Nanobody against a Sphingobacterium DUF4124 protein, change by change

The starting design here is a nanobody (VHH) of 125 residues, posed against a DUF4124 domain-containing protein from unclassified Sphingobacterium. All the structures and all the verdicts on binding below are computed, not measured in a lab, and whether any of these designs really binds is unknown. Residues are numbered straight along each chain as shown, so the nanobody numbers are not from an antibody scheme.

Target sequence: MMVLALVIGVATMSFKMASSSQVFHYTDTADPGNFANPANWEPGGVTGGCTPGETYPCEITVEDQQDLITQLDGKDNEDVLIMADNTRD
Starting design: QVQLVESGGGSVQAGGSLRLSCAASGNIRNIKALGWFRQGPGKEREGVASIHRVRGDTYYTDSVKGRFTISQDNAKNTIYLQMNSLKPEDTAMYFCAGLRLGRTGYLDVDEYAYWGRGTQVTVSS

The predicted pose of the binder on its target:
Amino acid sequence: MMVLALVIGVATMSFKMASSSQVFHYTDTADPGNFANPANWEPGGVTGGCTPGETYPCEITVEDQQDLITQLDGKDNEDVLIMADNTRD
Amino acid sequence: QVQLVESGGGSVQAGGSLRLSCAASGNIRNIKALGWFRQGPGKEREGVASIHRVRGDTYYTDSVKGRFTISQDNAKNTIYLQMNSLKPEDTAMYFCAGLRLGRTGYLDVDEYAYWGRGTQVTVSS
């Protein structure tokens, strides 16, 4: 009873905290050509910005790395190009 | 070519409802979001609602929140606008529009690249 109440209380406090956002950038290195593989995404934006293009995703904004994994799961390359903030060549 | 075709416009009394549809066809691979814009008599075109084609995130201008609902049917490349509790100030030509990859202005008329011809909505008192 007390342990269950503490778990509920902790979950409530977590919901009151503001969610954050985090930018990841695509590298095409760990698993080339598989845009939905989280291993191809590194934390942070691209220094100096993304060169315009439509071949690769460039940056994506999500809540955190766990959200990145969840959002990419089950997506094909066209989906990821649409999901990305911007794209590059 | 991209083609956006609106339907469902018409005349209703204040307090009534209408449902607009917009079918997208052609090379839509470069469209990340579809949205509804409107232009009332003597007014500038303004964003109403939009929806991200993959994430499903929705965006609404303040004046329609709680009254209008945007939705999509991905299999048909079609979006809808359910318009409830209509007011005379909602009278406008309603346009479907498409946002290209790399843009983030989901209700910004200047960021949308593809446009339909519009469907008229007239709300009488």
């Amino acid at each position: 009873m007390m342990v269950l109440a503490l778990v509920i209380g902790v979950a409530t406090m977590s919901f009151k905290m503001a969610s954050s956002s985090q930018v990841f950038h695509y590298t095409d290195t760990a698993d080339p050509g598989n845009f939905a593989n989280p291993a191809n995404w590194e934390p942070g934006g691209v220094t100096g910005g993304c060169t315009p293009g439509e071949t690769y995703p460039c940056e994506i904004t999500v809540e955190d790395q766990q959200d990145l994994i969840t959002q990419l799961d089950g997506k094909d390359n066209e989906d990821v190009l649409i999901m990305a903030d911007n794209t590059r060549d | 070519q991209v083609q956006l075709v609106e339907s469902g416009g018409g005349s209703v009394q204040a307090g009534g409802s209408l449902r607009l549809s917009c079918a997208a066809s052609g090379n839509i691979r470069n469209i990340k979001a579809l949205g509804w814009f409107r232009q009332g008599p003597g007014k500038e075109r303004e964003g109403v609602a939009s929806i991200h084609r993959v994430r499903g995130d929705t965006y609404y201008t303040d004046s329609v929140k709680g009254r209008f609902t945007i939705s999509q049917d991905n299999a048909k490349n079609t979006i809808y606008l359910q318009m409830n509790s209509l007011k005379p100030e909602d009278t406008a030509m309603y346009f479907c529009a498409g946002l290209r990859l790399g843009r983030t202005g989901y209700l910004d008329v200047d960021e949308y690249a593809y446009w339909g011809r519009g469907t008229q909505v007239t709300v009488s008192s």

In the model, all three binding loops (CDRs) take part. The target offers a greasy strip, L81, I82 and M83, with acidic residues around it: E54, E78, D79 and D85. From CDR1, the binder's R29 lies against E78, while K32 rests on I82 and hydrogen-bonds to the backbone of A84. From CDR2, H52 touches I82 and hydrogen-bonds to its backbone, V54 sits among K75, D79, I82 and M83, and R55 hydrogen-bonds to the backbone of T61. From CDR3, R100 forms a salt bridge with E54 and L101 covers L81 and I82. This is the first parent. Each design below is compared with the parent of the moment, and replaces it only if it is predicted to bind better.

V54Y, in CDR2, is predicted to bind much worse, so the parent stays. V54 is a small, greasy side chain touching four target residues at once. With tyrosine there, the model no longer settles on a reliable complex, so there are no new contacts to read. The likely reason is size: a large aromatic ring has to go where a compact side chain was nestled.

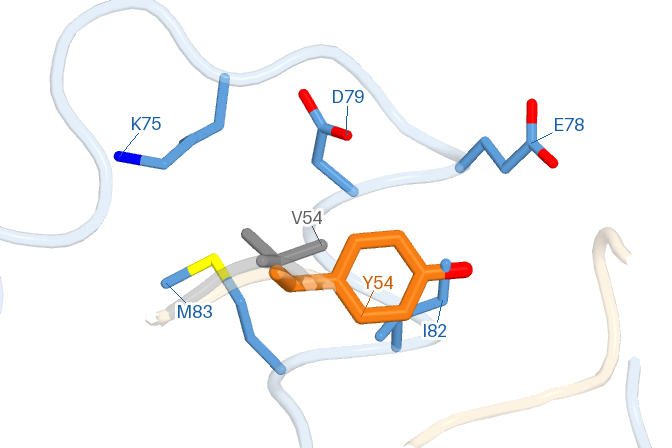
Close-up of V54Y laid onto the earlier design's pose, with the old side chain in gray, the new one in orange and the target's K75, E78, D79, I82 and M83 in blue. Each close-up shows one of several predicted models, with close polar atoms joined by dashes; a bond that most other predictions lack is treated as absent in the text.

T104R, in CDR3, is predicted to bind about as well as the parent, which is kept. T104 only grazes the target's D85. R104 lies against D85 and adds a salt bridge with E59, and the binder's H52 also picks up contact with M83. That looks like a gain on paper, but an arginine must give up water to pair with an acid, which may cancel the benefit.

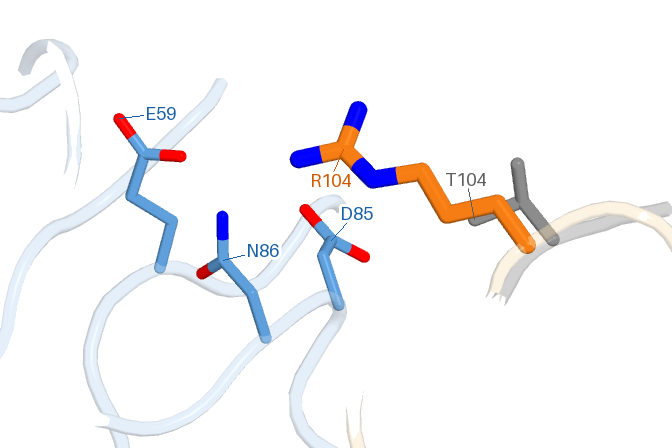
Close-up of T104R with the target's E59, D85 and N86.

R100A, also in CDR3, is predicted to bind about as well, and the parent does not change. R100 holds a salt bridge with the target's E54, and A100 has no lasting contact at all. H52 and R55 both gain contact with M83 in this model, which may make up for the loss. Either way, the salt bridge seems to contribute little here.

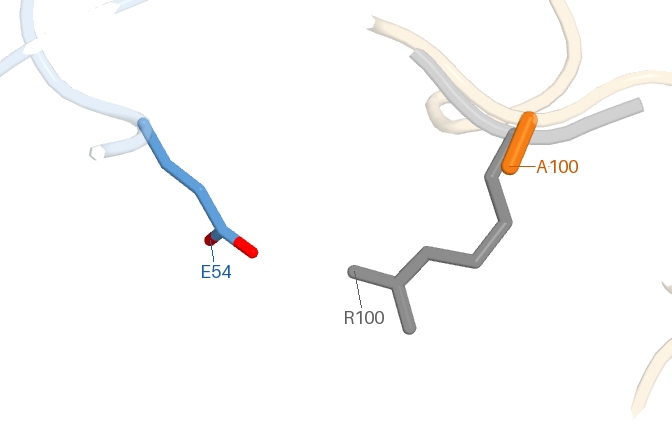
Close-up of R100A with the target's E54.

With R103I, predicted binding is again about the same, and the parent carries on. R103 has only a fleeting contact with D85, and so does I103. Elsewhere R29 gains a salt bridge with E78 and R55 a hydrogen bond to Q71, without a visible payoff. A side chain this lightly engaged probably has little to lose or win.

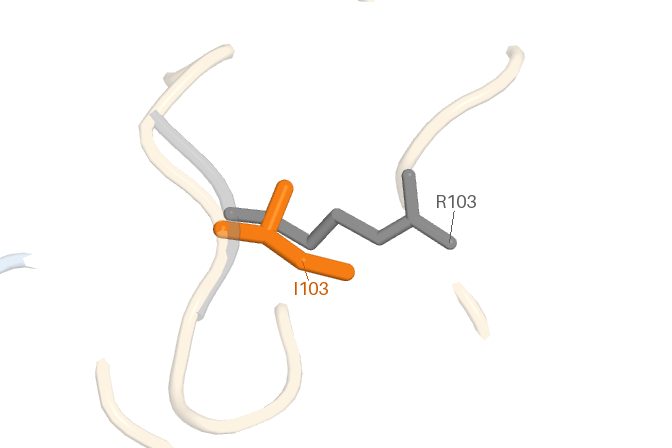
Close-up of R103I, where no target residue is close enough to be drawn.

T104M is predicted to bind better, and it becomes the new parent. Where T104 merely grazes D85, M104 rests firmly against it, and R29 now forms a salt bridge with E78. Methionine is longer than threonine and carries no charge, so it can probably add contact without the water penalty an arginine pays.

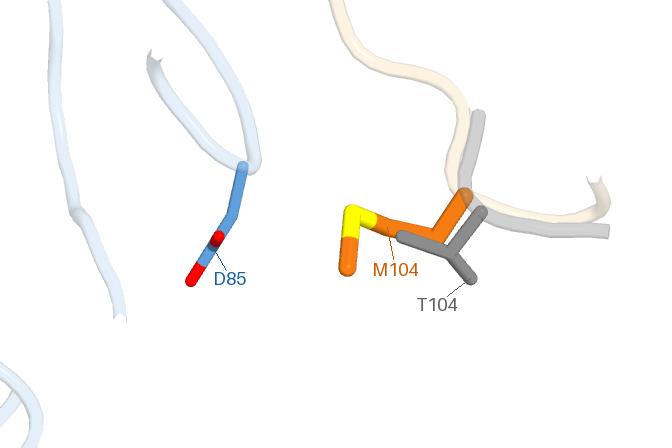
Close-up of T104M with the target's D85.

G102H and M104T, made together in CDR3, are predicted to bind worse than the M104 parent, which stays. G102 brushes D85 and N86; H102 brushes E54 and T87 instead. T104 slips back to a light touch on D85. L101 gains contact with E54 and T87, but K32 loses its hydrogen bond to the backbone of A84, and R55 trades its bond to the T61 backbone for one to M83's. The lost methionine contact may matter, but this pair cannot say which change does the harm.

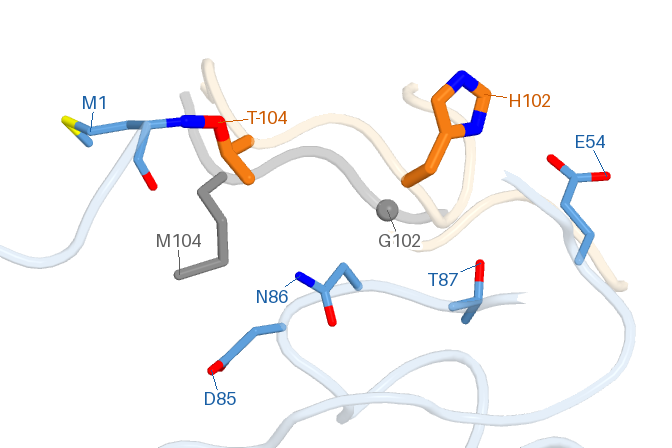
Close-up of G102H and M104T with the target's M1, E54, D85, N86 and T87.

G102H on its own, with M104 kept, is predicted to bind worse too, so the parent holds. This isolates the histidine: it is unfavorable here even without the loss of methionine. H102 does find a surface, P52, yet K32 again loses its bond to the A84 backbone and V54 lets go of K75 and D79. Glycine has no side chain, so the added ring probably disturbs neighbors that were better placed before.

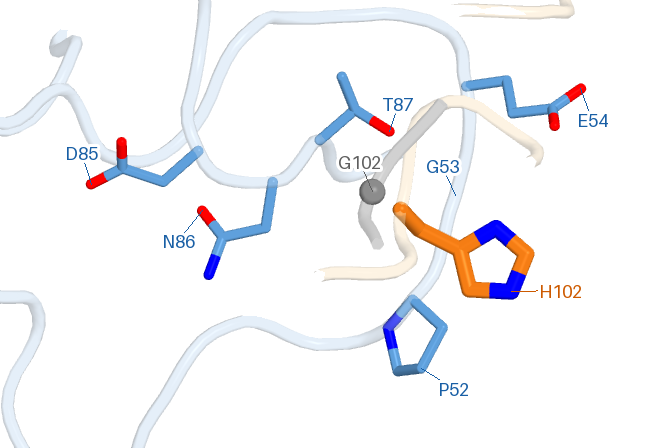
Close-up of G102H with the target's P52, G53, E54, D85, N86 and T87.

R55K in CDR2 and M104A in CDR3, made together, are predicted to bind worse, and the parent remains. R55 hydrogen-bonds to the backbone of T61; K55 only skims T61, Q71 and M83. M104 leans on D85; A104 reaches nothing steadily. Both changes give up contact, which fits the result, but their shares cannot be separated.

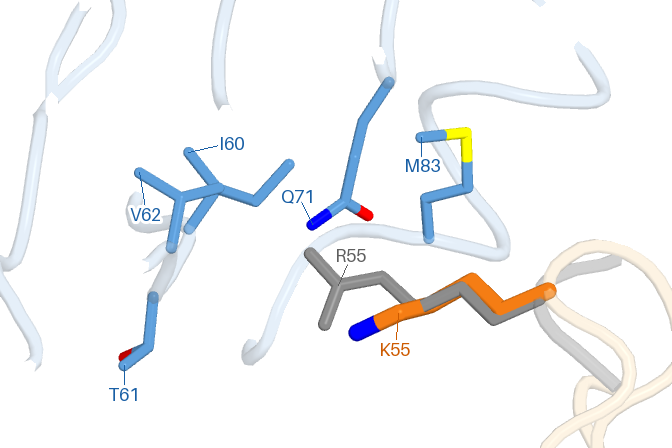
Close-up of R55K with the target's I60, T61, V62, Q71 and M83.

M104T together with A113D, both in CDR3, is predicted to bind worse, leaving the parent in place. T104 keeps only a slight contact with D85. Position 113 has no steady contact with the target before or after, so the contacts cannot show whether the new negative charge matters. The shorter side chain at 104 is the more visible loss, though not a proven cause.

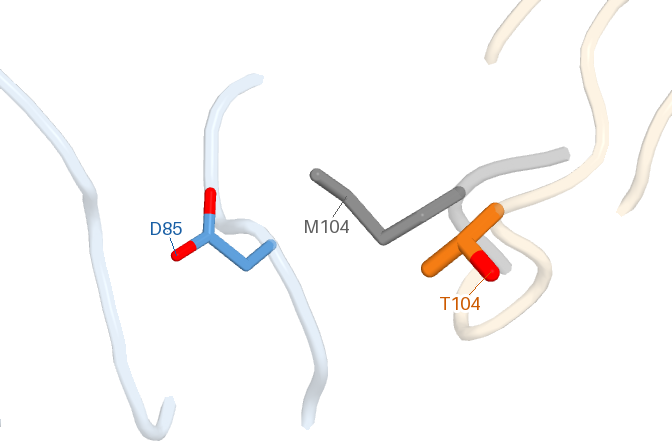
Close-up of M104T with the target's D85.

G102S is predicted to bind worse than the parent, which is kept. S102 makes only passing contact with E54 and T87. L101 gains contact with E54 and R55 bonds to the M83 backbone, but R29 loses its salt bridge with E78 and K32 its bond to the backbone of A84. Even a small side chain at 102 probably has to earn its place, and here serine finds no firm partner.

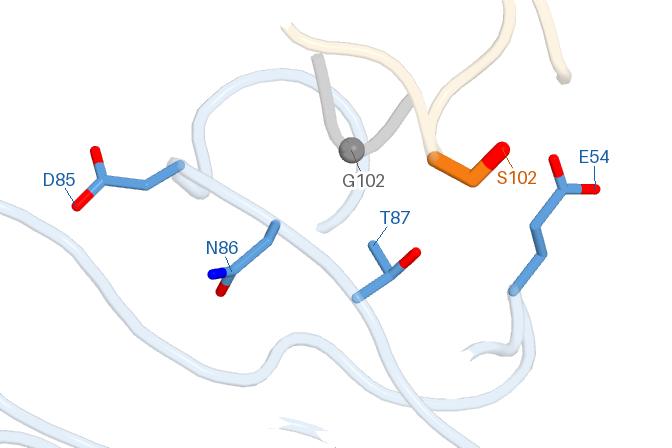
Close-up of G102S with the target's E54, D85, N86 and T87.

R29L in CDR1 and L101V in CDR3, made together, are predicted to bind much worse, so the parent stands. R29 pairs with the acidic E78, and L101 covers L81 and I82. After the changes the modelled complex is no longer trustworthy, so the new side chains have no contacts to compare. Leucine cannot form a salt bridge and valine is shorter than leucine; either could be to blame.

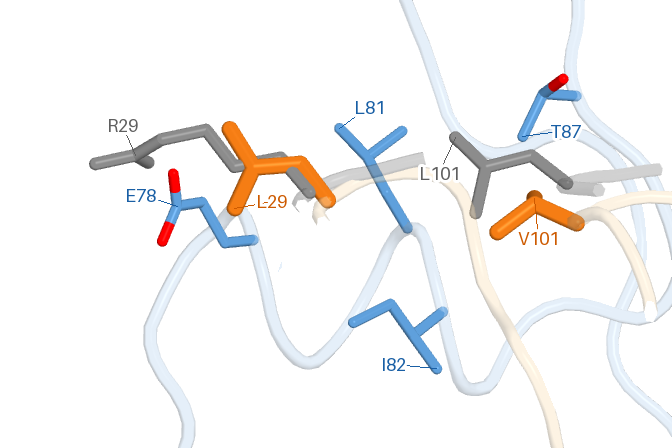
Close-up of R29L and L101V with the target's E78, L81, I82 and T87.

H52Y in CDR2 and G102R in CDR3, made together, are predicted to bind much worse, and the parent is unchanged. H52 touches I82 and M83 and bonds to the I82 backbone, while G102 has only light contacts. Here too the model gives no dependable complex. Both changes add bulk, a plausible common problem, but neither can be singled out.

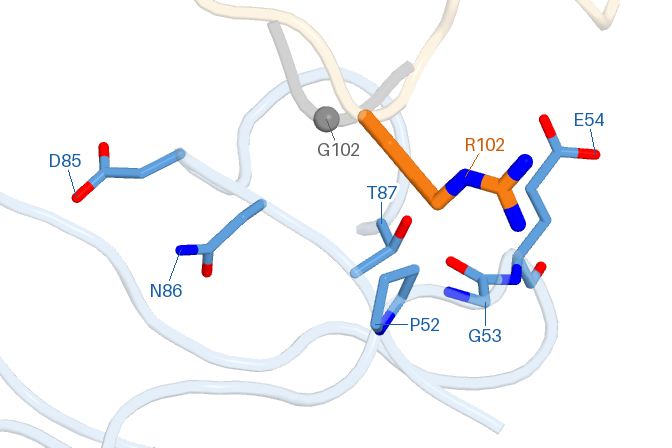
Close-up of G102R laid onto the earlier design's pose, with the target's P52, G53, E54, D85, N86 and T87.

V54T is predicted to bind much worse, and the parent goes on as before. Threonine is close to valine in size, so bulk is not the issue this time; polarity is. The hydroxyl group probably pays a price for sitting against I82 and M83. The modelled complex is again unreliable, so this rests on the contacts V54 had before.

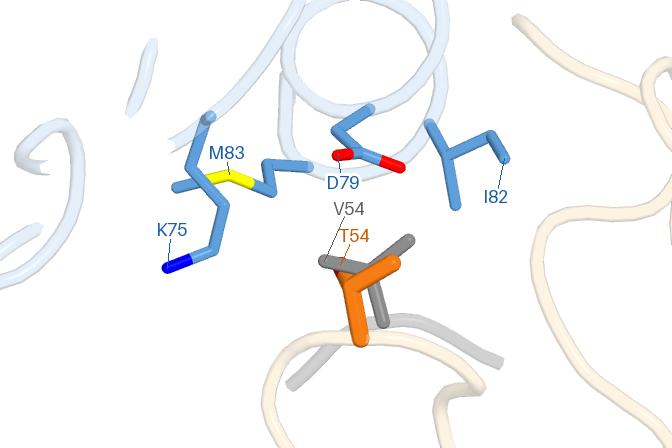
Close-up of V54T with the target's K75, D79, I82 and M83.

L101F is predicted to bind worse, so the parent is retained. The contacts do not explain this. L101 covers L81 and I82, and F101 covers both and also reaches E54 and T87. The larger, stiffer ring may fit less comfortably than leucine, but that is a guess.

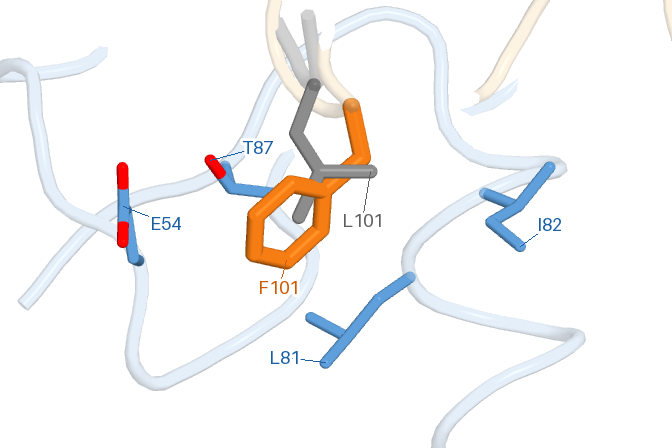
Close-up of L101F with the target's E54, L81, I82 and T87.

H52N and M104T, made together, are predicted to bind much better, and this design becomes the new parent. N52 keeps the hydrogen bond to the backbone of I82 but drops the side-by-side contact with I82 and M83. T104 goes back to grazing D85, and L101 gains contact with E54. Since threonine is the original residue at 104, this design is simply the starting design plus H52N, so the asparagine accounts for its whole predicted advantage over the start. Asparagine probably suits the spot because it is compact and keeps the bond with less bulk.

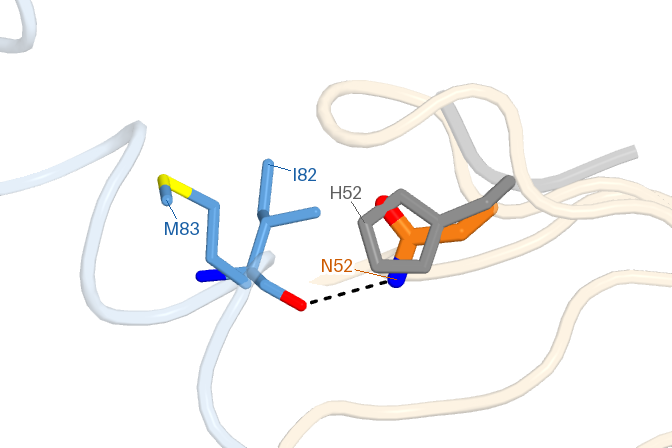
Close-up of H52N with the target's I82 and M83.

G102S, now beside N52 and T104, is predicted to bind better, and it becomes the parent. The same change was unfavorable beside H52 and M104. This time S102 lies against E54 and hydrogen-bonds to it through both its side chain and its backbone, and the backbone of L101 bonds to T87. K32 loses its bond to the A84 backbone. The firm polar partner that serine lacked before is probably what makes the difference.

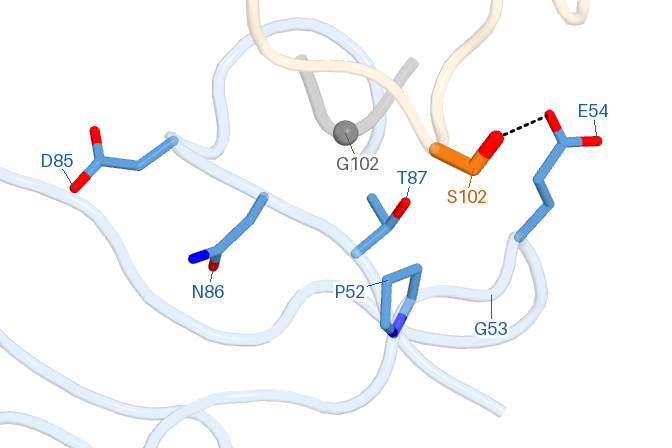
Close-up of G102S with the target's P52, G53, E54, D85, N86 and T87.

N52E is predicted to bind much worse, so the parent is kept. N52 hydrogen-bonds to the backbone of I82; E52 has no steady contact, and L101 also loses its backbone bond to T87. Glutamate is longer and negatively charged, a poor prospect on a target patch already rich in acids.

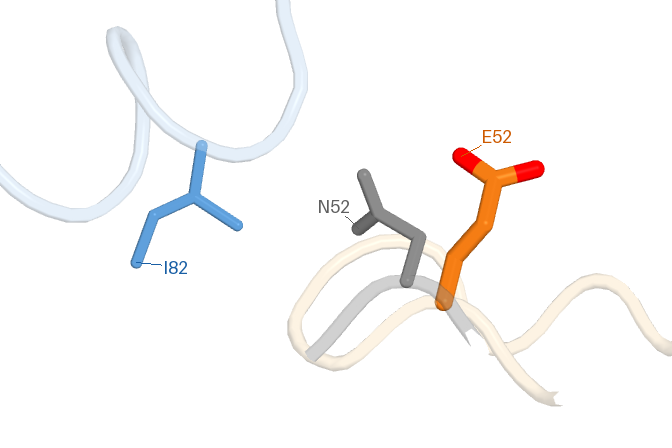
Close-up of N52E with the target's I82.

The best design overall is therefore the starting design with H52N and G102S, predicted to bind much better than the start.

Final design: QVQLVESGGGSVQAGGSLRLSCAASGNIRNIKALGWFRQGPGKEREGVASINRVRGDTYYTDSVKGRFTISQDNAKNTIYLQMNSLKPEDTAMYFCAGLRLSRTGYLDVDEYAYWGRGTQVTVSS

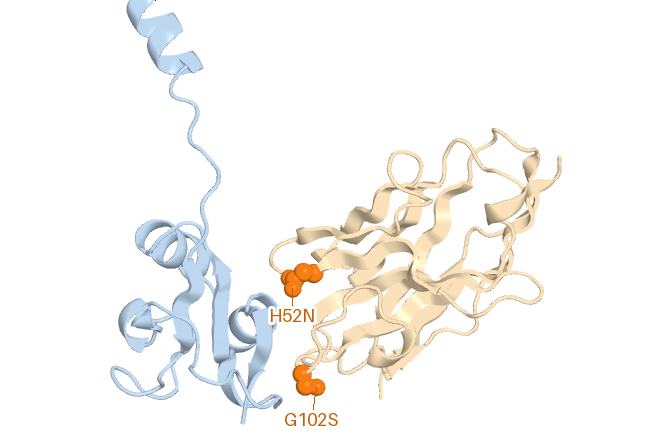
The whole final complex, with the target in pale blue, the binder in pale orange and the side chains that differ from the start as orange spheres.

What does this target want from a binder? The predictions favor a compact, greasy residue at the center of CDR2. V54 touches K75, D79, I82 and M83, and both a bulky ring and a polar look-alike are heavily penalized there. Beside it, position 52 favors a small, neutral, polar side chain that can bond to the backbone of I82. Asparagine does better than histidine, and glutamate fails badly. Tyrosine was only tried along with G102R, so its own effect is open.

In CDR3, leucine at 101 is the safest choice over L81 and I82. Phenylalanine is worse, and valine is unresolved because it came with R29L. Position 102 depends on its surroundings: serine helps when it can bond to E54, but not in the earlier setting, and histidine is unfavorable on its own. Around the edge, R29 faces E78 and R55 bonds to the T61 backbone. Keeping both is sensible, though each was only changed along with another residue.

Not every contact is worth chasing. Removing the R100 salt bridge with E54 makes no predicted difference, nor does adding one from R104 to E59. Methionine at 104 helps in the starting design, but it has not been tried alongside N52 and S102. The things to avoid are bulk or polarity at 54, negative charge at 52, and any side chain at 102 that lacks a firm partner.